The starting design was an antibody Fv set against a bacterial heavy metal transporter, possibly a single domain of it.

Target sequence: MKKTYKLENLGCANCANLMGEHISKLDGVSNAKVNFMLSKLTVEVEEGKEVPSKEELQNVIKKIENQCVIL

Starting design: VH: EVQLVESGGGLVQPGGSLRLSCAASGFSLSDYFIHWVRQAPGKGLEWVASIYHEENVISYADSVKGRFTISADTSKNTAYLQMNSLRAEDTAVYYCARNLLPVDPDSTDQSGPAMAYWGQGTLVTVSS VL: DIQMTQSPSSLSASVGDRVTITCRASQSVSNGLAWYQQKPGKAPKLLIYSASTLQSGVPSRFSGSRSGTDFTLTISSLQPEDFATYYCQQYHYKPQTFGQGTKVEIK

Backbone model:
């Protein structure tokens, strides 16, 4: 299962990379990527797993770039 | 051959409006970010706005937010900059430019924003 | 916003000279930096991206390097067609920003 989100206030290319890395470590997540230019988060989960909640994803993101929000 | 051709510049009074066009050829506009960059007489370069039409990803410089609108018409392979509430400080040559690399939504390579292709520019003069 | 400060603002040089232009970022921009050449009445032309990668079709006498927040454009042997204004651009942070330019003139 794959889900995408738009991000607001994504300001830093390294921050985008870190967000993807940290979200990829969440339980059930097989892959996560943040495209800096598109301001887009893509989350893929293992078969039979649910995508982490928007709140859980937002918590990871704001620790890396406080003003960045999932729309 | 990749080409970008700007048009629509001219003389306008403060508070007025103009619409600039950026006609693209040699590539599909839908595959790339397109940028507007301006240069005031005798001054440096200032990024104004960007669009990736396929996913409707749009951004503006703080100096133009609320006054300028970037858009694209893929059937004409043309990007536009609608400029409203023009001020003297908007006087500049306006260039459109294309990123070096096409947009890849799955890429983690963050190197793409360099502007490899530019038009020749169109002059906007805002004066009483 | 990231400020990009170029030095010098202008320089005079002779054909054959080694020319260096510096661009300093107000904070680290990693390798997210490009160099452009602009001749009077013309659009900018991309020379270098990712701090040190030469754009296709650009002569090998142009090179770029990074030391921390300092970026250098070098022209190893200046040619008559190299008299122009040079701009750096960072694209690591939004919004992308340009340096104020360095004019290279014939001595």
């Amino acid at each position: 299962m794959k889900k995408t989100y738009k991000l607001e206030n994504l300001g830093c290319a390294n921050c985008a990379n870190l967000m993807g890395e940290h979200i990829s470590k969440l339980d059930g997540v097989s892959n996560a990527k943040v495209n800096f230019m598109l301001s887009k988060l893509t989350v893929e989960v293992e078969e039979g797993k649910e995508v982490p909640s928007k709140e859980e994803l937002q918590n990871v993101i704001k620790k890396i770039e406080n003003q960045c929000v999932i729309l | 051959e990749v080409q970008l051709v700007e048009s629509g510049g001219g003389l306008v009074q403060p508070g007025g409006s103009l619409r600039l066009s950026c006609a693209a050829s040699g590539f599909s506009l839908s595959d790339y970010f397109i940028h507007w960059v301006r240069q005031a007489p005798g001054k440096g370069l200032e990024w104004v706005a960007s669009i990736y039409h396929e996913e409707n990803v749009i951004s503006y410089a703080d100096s133009v937010k609320g006054r300028f609108t970037i858009s694209a018409d893929t059937s004409k392979n043309t990007a536009y900059l609608q400029m409203n509430s023009l001020r003297a400080e908007d006087t500049a040559v306006y260039y459109c430019a294309r990123n070096l690399l096409p947009v890849d939504p799955d890429s983690t390579d963050q190197s793409g924003p360099a502007m490899a292709y530019w038009g020749q520019g169109t002059l906007v003069t805002v004066s009483s | 916003d990231i400020q990009m400060t170029q030095s010098p603002s202008s320089l005079s040089a002779s054909v054959g000279d080694r020319v260096t232009i510096t661009c300093r970022a107000s904070q680290s921009v990693s390798n997210g930096l490009a160099w452009y050449q602009q001749k009077p009445g013309k659009a900018p032309k991309l020379l270098i991206y990712s701090a040190s990668t030469l754009q296709s079709g650009v002569p090998s006498r142009f090179s770029g390097s990074r030391s921390g927040t300092d970026f250098t454009l070098t022209i190893s042997s200046l040619q008559p067609e190299d008299f122009a204004t040079y701009y750096c651009q960072q694209y690591h942070y939004k919004p992308q920003t340009f340096g104020q330019g360095t004019k290279v003139e014939i001595k």

Residues are numbered sequentially along each chain, not by an antibody scheme. All structures and binding effects described here were inferred by computation, and none was observed in an experiment.

Heavy-chain Phe33, Tyr52, Val57, Val103, Pro105 and Pro113 gathered around a hydrophobic patch formed by target Met37 and Leu38, while heavy-chain Glu55 made a salt bridge with target Lys40. The long CDR-H3 loop also hydrogen-bonded to the target strand from Lys33 to Asn35. Light-chain His92, Tyr93 and Lys94, in CDR-L3, lay along target Gly11 to Asn14. Each variant was compared with the baseline, the best design up to that point.

## Variant 1: light-chain His92Asn

Light-chain His92 rested against target Ala13 and Asn14, with a backbone-to-backbone hydrogen bond to Ala13. Predicted binding after His92Asn was better than that of the starting design, and this variant became the baseline. Asn92 kept that bond and added one to the backbone of target Asn14, while light-chain Ser30 settled against the same residue. A compact amide may have suited this polar spot better than a ring.

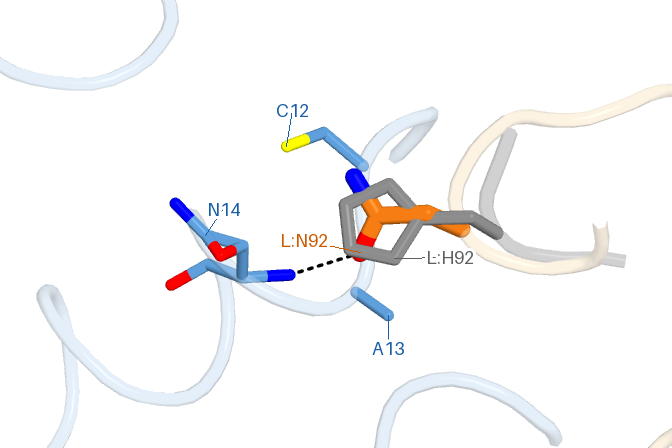
Light-chain His92Asn beside target Ala13 and Asn14, with the old side chain gray, the new one orange and target residues blue. Throughout, dashed lines are the polar contacts of just the one model drawn; the text goes by what most predictions agree on, which may be fewer bonds.

## Variant 2: light-chain Asn92Phe

Light-chain Asn92 was hydrogen-bonded to the backbone of target Ala13 and Asn14. Computed affinity after Asn92Phe fell sharply. Phenylalanine touched both residues but lost the bond to Asn14, as did light-chain Ser30 its contact there. A bulky, nonpolar ring probably fitted this site poorly.

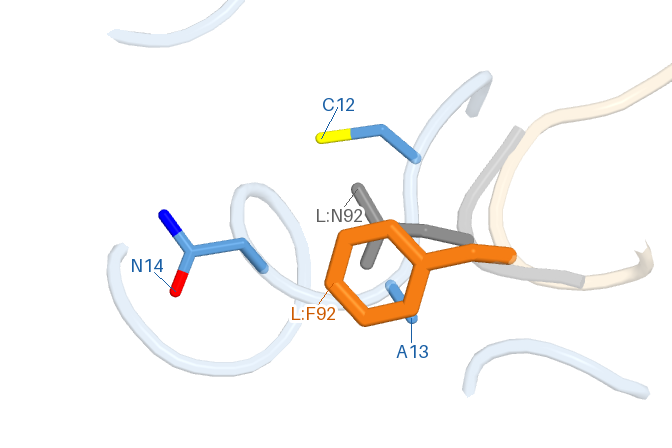
Light-chain Asn92Phe with target Cys12, Ala13 and Asn14.

## Variant 3: heavy-chain Pro113Val

Heavy-chain Pro113, in CDR-H3, lay against target Met37. Pro113Val was expected to leave binding about as it was. Valine made the same contact, suggesting that the proline ring was not essential.

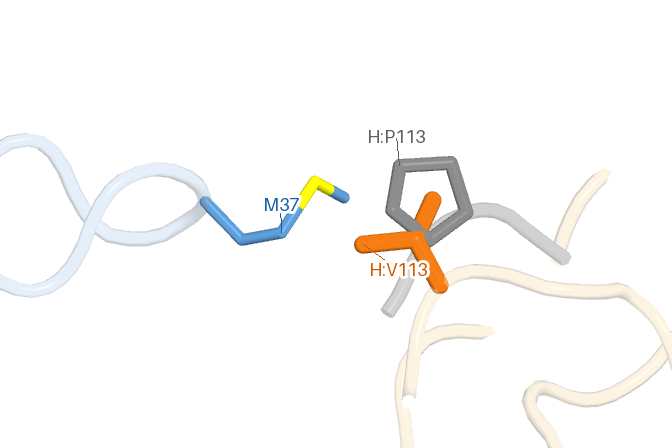
Heavy-chain Pro113Val with target Met37.

## Variant 4: heavy-chain Pro113Gln

The same proline beside target Met37 was next changed to glutamine. Modelled binding after Pro113Gln surpassed the baseline, and the change was carried forward. Gln113 still touched Met37. Heavy-chain Val57 gained contact with target Leu38, and heavy-chain Pro105 a backbone hydrogen bond to target Asn35, but bonds to target Asn14 and Asn17 were lost. This mixed exchange did not clearly explain the gain.

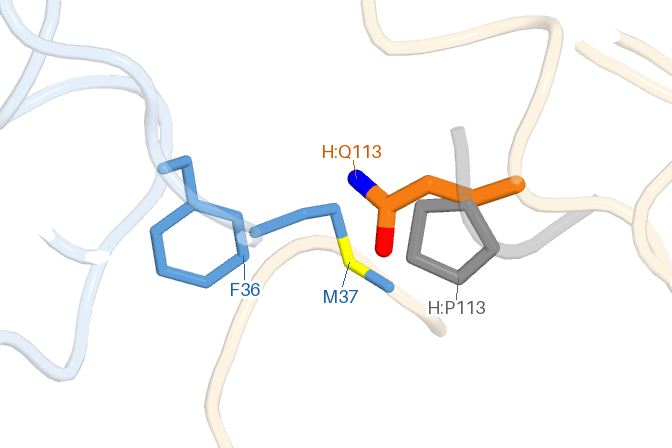
Heavy-chain Pro113Gln with target Phe36 and Met37.

## Variant 5: heavy-chain Asp106Glu/Thr108Tyr

In CDR-H3, Asp106 made a backbone hydrogen bond to target Lys33, and Thr108 only grazed target Asn17 and Val34. Predicted affinity after Asp106Glu/Thr108Tyr was reduced. Glu106 kept the bond and formed a salt bridge with target Lys2, and Tyr108 leaned on Lys33, but heavy-chain Val57 left target Leu38. The added contacts brought no net benefit, and neither change could be blamed alone.

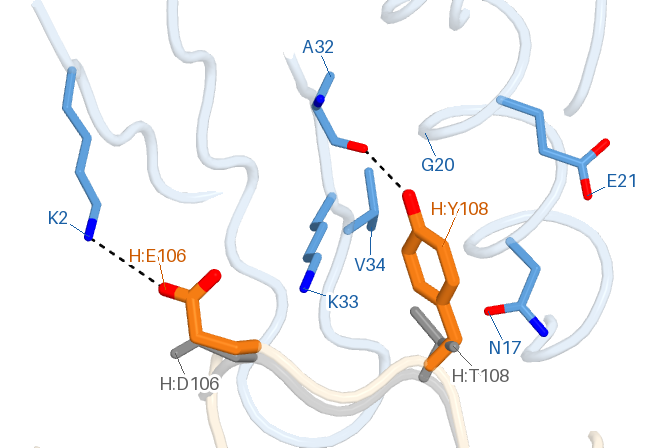
Heavy-chain Asp106Glu/Thr108Tyr with target residues including Lys2, Asn17, Lys33 and Val34.

## Variant 6: heavy-chain His35Ile and light-chain Asn92Asp

Heavy-chain His35 brushed target Met37, and light-chain Asn92 held its backbone bond to target Ala13. His35Ile/Asn92Asp was expected to make little difference to binding. Ile35 had no stable target contact, while Asp92, similar in shape to asparagine, kept the bond. Both changes seemed tolerated, though opposing effects could have cancelled.

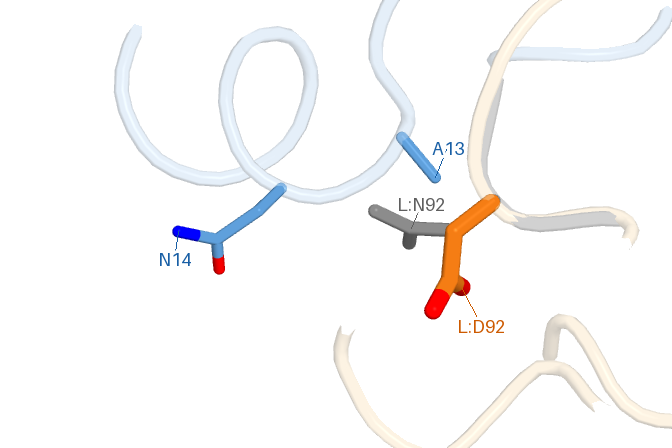
Light-chain Asn92Asp with target Ala13 and Asn14.

## Variant 7: heavy-chain Tyr52Arg

Heavy-chain Tyr52, in CDR-H2, packed against target Leu38. Computed binding after Tyr52Arg was worse than that of the baseline. Arginine hardly reached Leu38, and the salt bridge from heavy-chain Glu55 to target Lys40 disappeared. New polar contacts with target Lys2 and Asn17 apparently could not make up for losing these interactions.

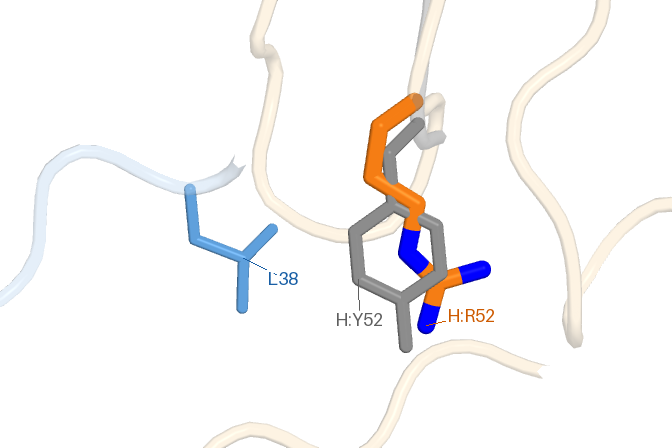
Heavy-chain Tyr52Arg with target Leu38.

## Variant 8: light-chain Asn92Arg

Light-chain Asn92 met the target through its backbone bond to Ala13. Modelled affinity after Asn92Arg dropped. Arginine preserved the bond and added packing against Ala13, so the contacts did not account for the decline. Its length or positive charge may have been unwelcome.

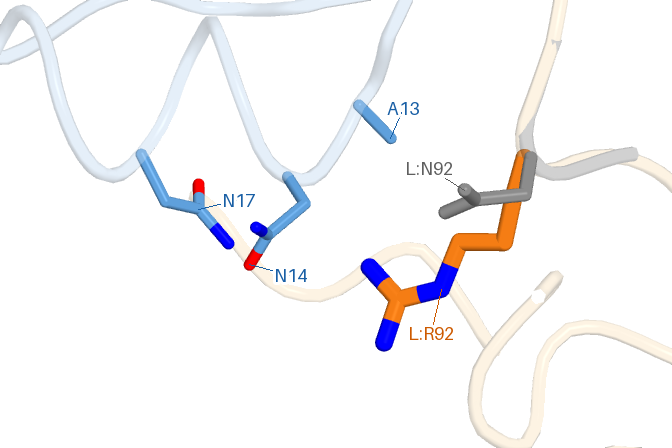
Light-chain Asn92Arg with target Ala13, Asn14 and Asn17.

## Variant 9: light-chain Asn92Glu

Light-chain Asn92, still bonded to target Ala13, was then changed to glutamate. Asn92Glu was predicted to leave binding roughly unaltered. Glu92 kept the bond, touched target Ala13 and Asn14, and hydrogen-bonded to the Asn14 backbone. The position appeared to accept amides and acids more readily than rings or arginine.

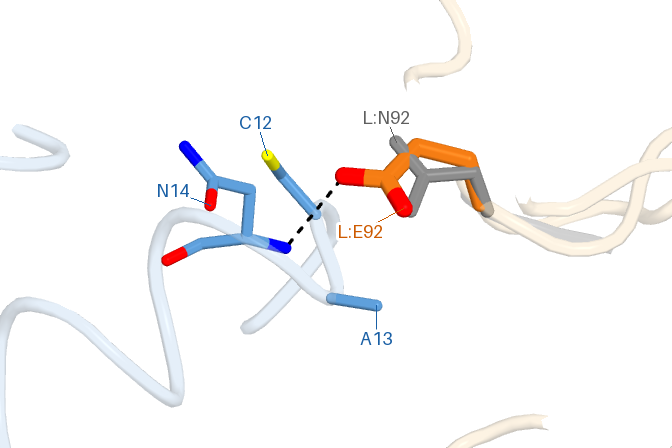
Light-chain Asn92Glu with target Cys12, Ala13 and Asn14.

## Variant 10: heavy-chain Asp104Gly and light-chain Tyr91Arg

Heavy-chain Asp104 made a backbone hydrogen bond to target Asn35, and light-chain Tyr91 skimmed target Phe36. Predicted binding after Asp104Gly/Tyr91Arg fell below the baseline. Arg91 made only glancing contacts, and Gly104 had no lasting ones. Heavy-chain Pro105 and Asp106 also lost their hold on the target. Glycine may have loosened CDR-H3, although the two changes were not separated.

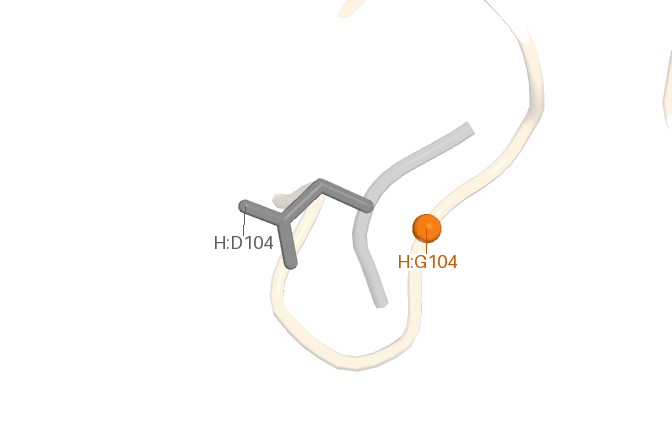
Heavy-chain Asp104Gly, with no target residue near enough to be drawn.

## Variant 11: heavy-chain Val57Phe

Heavy-chain Val57, in CDR-H2, sat against target Leu38. Computed affinity after Val57Phe was greatly reduced. Phenylalanine reached both target Met37 and Leu38, so lost contact was not the explanation. The large ring may have crowded a patch already surrounded by binder side chains.

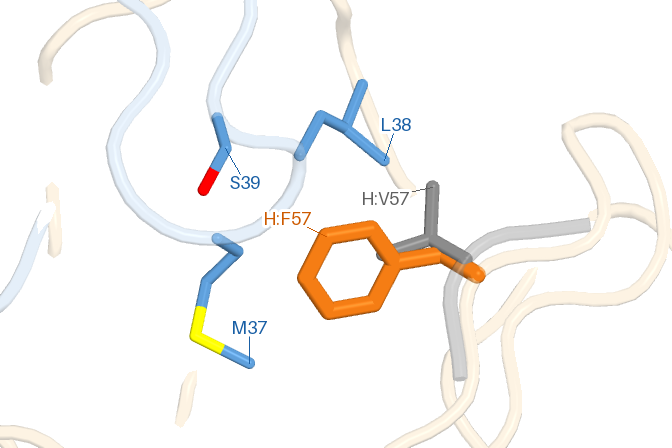
Heavy-chain Val57Phe with target Met37, Leu38 and Ser39.

## Variant 12: heavy-chain Gln113Leu and light-chain Asn31Asp

Heavy-chain Gln113 touched target Met37, while light-chain Asn31, in CDR-L1, had no stable target contact. Gln113Leu/Asn31Asp was expected to weaken binding. Leu113 touched target Phe36 as well as Met37, and Asp31 stayed out of contact. The cost could have come from losing the glutamine amide or from the new charge, and the contacts did not say which.

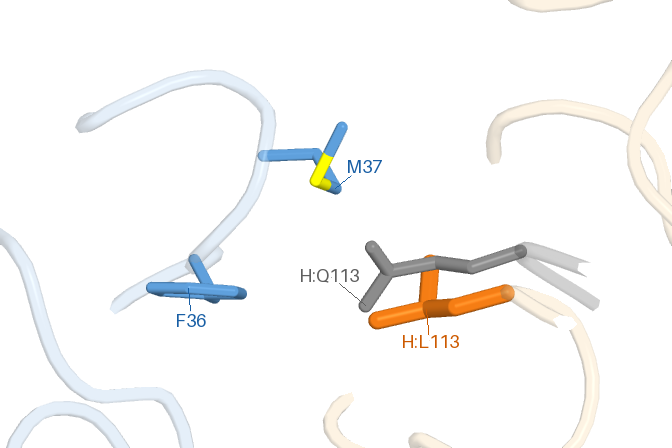
Heavy-chain Gln113Leu with target Phe36 and Met37.

## Variant 13: heavy-chain Thr108His and light-chain Lys94Val

Heavy-chain Thr108 lightly touched target Asn17 and Val34. Light-chain Lys94 packed against target Phe36 and hydrogen-bonded to Ser39 and the backbone of Gly11 and Phe36. Modelled binding after Thr108His/Lys94Val was far worse than that of the baseline. Val94 retained the packing and the Gly11 bond but lost the other bonds. His108 met target Lys33, while CDR-H3 lost contacts nearby. Removing lysine's long hydrogen-bond donor was a plausible cause, but histidine may have contributed.

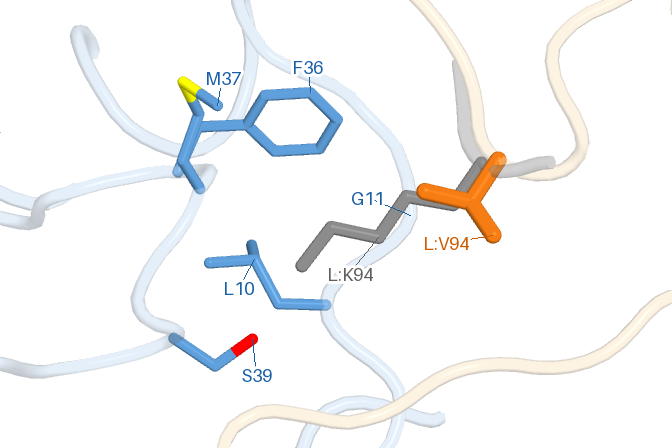
Light-chain Lys94Val with target Gly11, Phe36 and Ser39.

## Variant 14: heavy-chain Val103Ile/Gln110Met

In CDR-H3, Val103 rested on target Leu38, and Gln110 on target Ala13 and Phe36. Predicted affinity after Val103Ile/Gln110Met was essentially unchanged. Both new side chains reached target Met37, while Met110 gave up Ala13. The extra hydrophobic contact seemed to offer no net advantage.

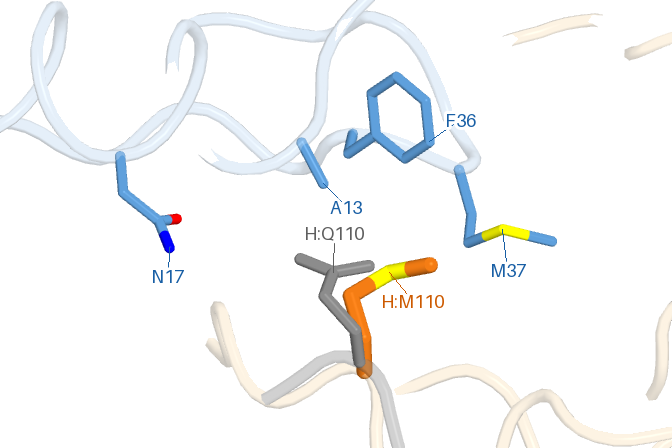
Heavy-chain Gln110Met with target Ala13, Phe36 and Met37.

## Variant 15: heavy-chain Phe33Ile/Asn99Val

Heavy-chain Phe33, in CDR-H1, spanned target Met37 and Leu38, and heavy-chain Asn99 just reached Met37. Phe33Ile/Asn99Val was expected to weaken binding severely. Ile33 touched only Met37, and Val99 made no steady contact. The broad ring was probably needed to cover both target residues, though its effect was not isolated.

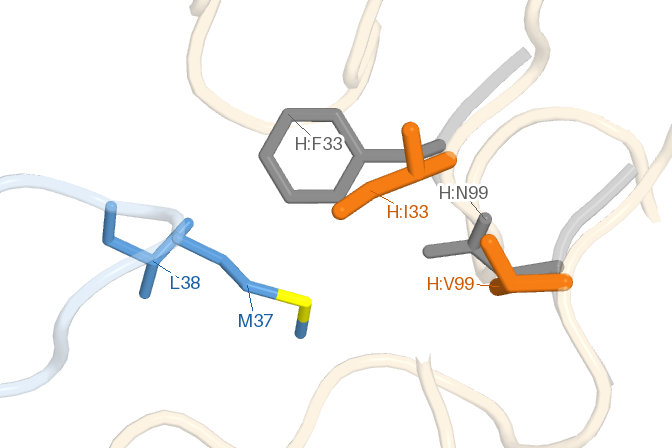
Heavy-chain Phe33Ile/Asn99Val with target Met37 and Leu38.

## Variant 16: light-chain Tyr93Ser

Light-chain Tyr93 lay against target Cys12. Computed binding after Tyr93Ser was poorer than that of the baseline. Serine only grazed target Gly11, Cys12 and Phe36, and was probably too small to replace the ring's packing.

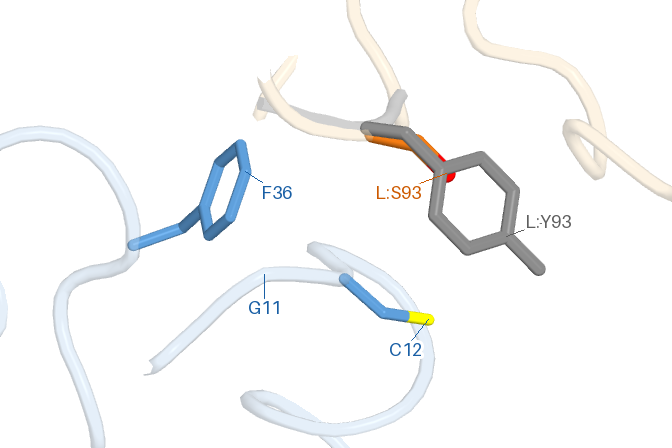
Light-chain Tyr93Ser with target Gly11, Cys12 and Phe36.

## Variant 17: light-chain Ser30Tyr/Lys94Arg

Light-chain Ser30 scarcely touched target Asn14, while light-chain Lys94 bonded to target Gly11, Phe36 and Ser39. Predicted affinity after Ser30Tyr/Lys94Arg improved, and the pair joined the baseline. Tyr30 packed against Asn14. Arg94 lost the Ser39 bond but kept the others and added bonds to the backbone of target Leu10 and Met37. Elsewhere, bonds to target Asn14 and Asn17 formed, while heavy-chain Val57 and Pro105 each lost a contact. Arginine's branched tip can donate to several carbonyls at once, which may have helped, but the credit belonged to the pair.

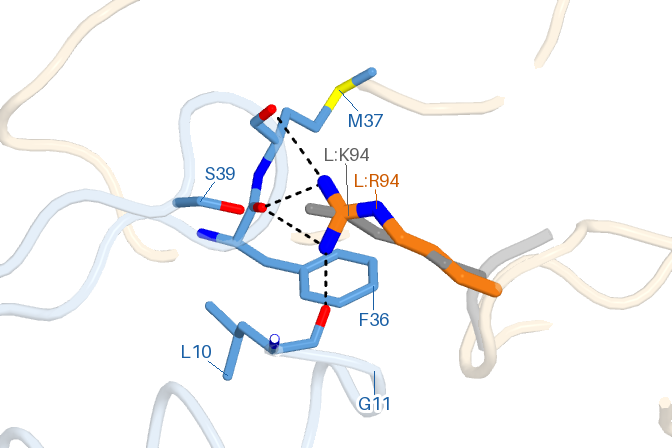
Light-chain Lys94Arg with target Leu10, Gly11, Phe36, Met37 and Ser39.

## Variant 18: heavy-chain Asp106Gln

Heavy-chain Asp106 held a backbone hydrogen bond to target Lys33. Asp106Gln was expected to leave binding much as it was. Gln106 lost the bond and only brushed target Lys2, Lys33, Thr42 and Glu44, suggesting that neither the bond nor the charge mattered greatly here.

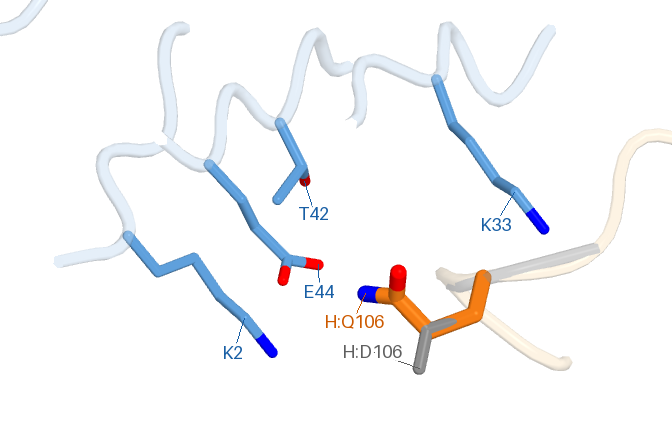
Heavy-chain Asp106Gln with target Lys2, Lys33, Thr42 and Glu44.

## The final design

Variant 17 was the best overall, combining heavy-chain Pro113Gln with light-chain Ser30Tyr/His92Asn/Lys94Arg. It was predicted to bind far better than the starting design, with a confidently modelled interface.

Final design: VH: EVQLVESGGGLVQPGGSLRLSCAASGFSLSDYFIHWVRQAPGKGLEWVASIYHEENVISYADSVKGRFTISADTSKNTAYLQMNSLRAEDTAVYYCARNLLPVDPDSTDQSGQAMAYWGQGTLVTVSS VL: DIQMTQSPSSLSASVGDRVTITCRASQSVYNGLAWYQQKPGKAPKLLIYSASTLQSGVPSRFSGSRSGTDFTLTISSLQPEDFATYYCQQYNYRPQTFGQGTKVEIK

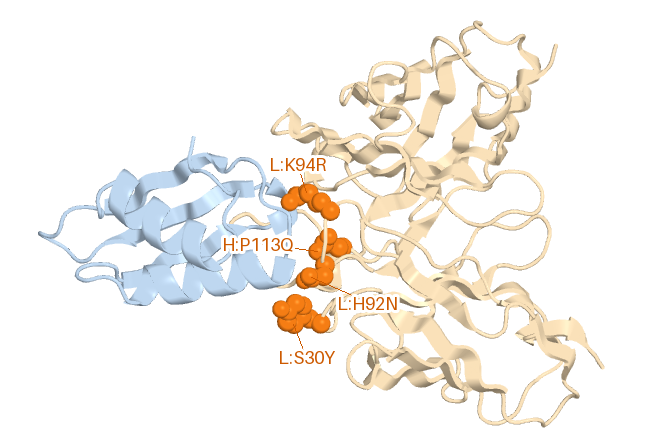
The whole final complex, with the target pale blue, the binder pale orange and side chains that differ from the start as orange spheres.

Around target Met37 and Leu38, the predictions favored keeping aromatic rings at heavy-chain Phe33 and Tyr52, a modest side chain at heavy-chain Val57, and glutamine at heavy-chain 113. The final design also retained the salt bridge from heavy-chain Glu55 to target Lys40, and the backbone bond from heavy-chain Asp104 to target Asn35.

Along target Leu10 to Asn14, they favored an amide or acid at light-chain 92, tyrosine at light-chain 93 against target Cys12, and a long, basic hydrogen-bond donor at light-chain 94, with arginine there doing best alongside light-chain Tyr30.

The predictions argued against phenylalanine or arginine at light-chain 92, serine at light-chain 93, arginine at heavy-chain 52 and phenylalanine at heavy-chain 57. Glycine at heavy-chain 104 and rings at heavy-chain 108 were also suspect, though tried only in pairs. Overall, they favored well-fitted cover of the hydrophobic patch and hydrogen bonds to exposed target backbone over simply adding bulk.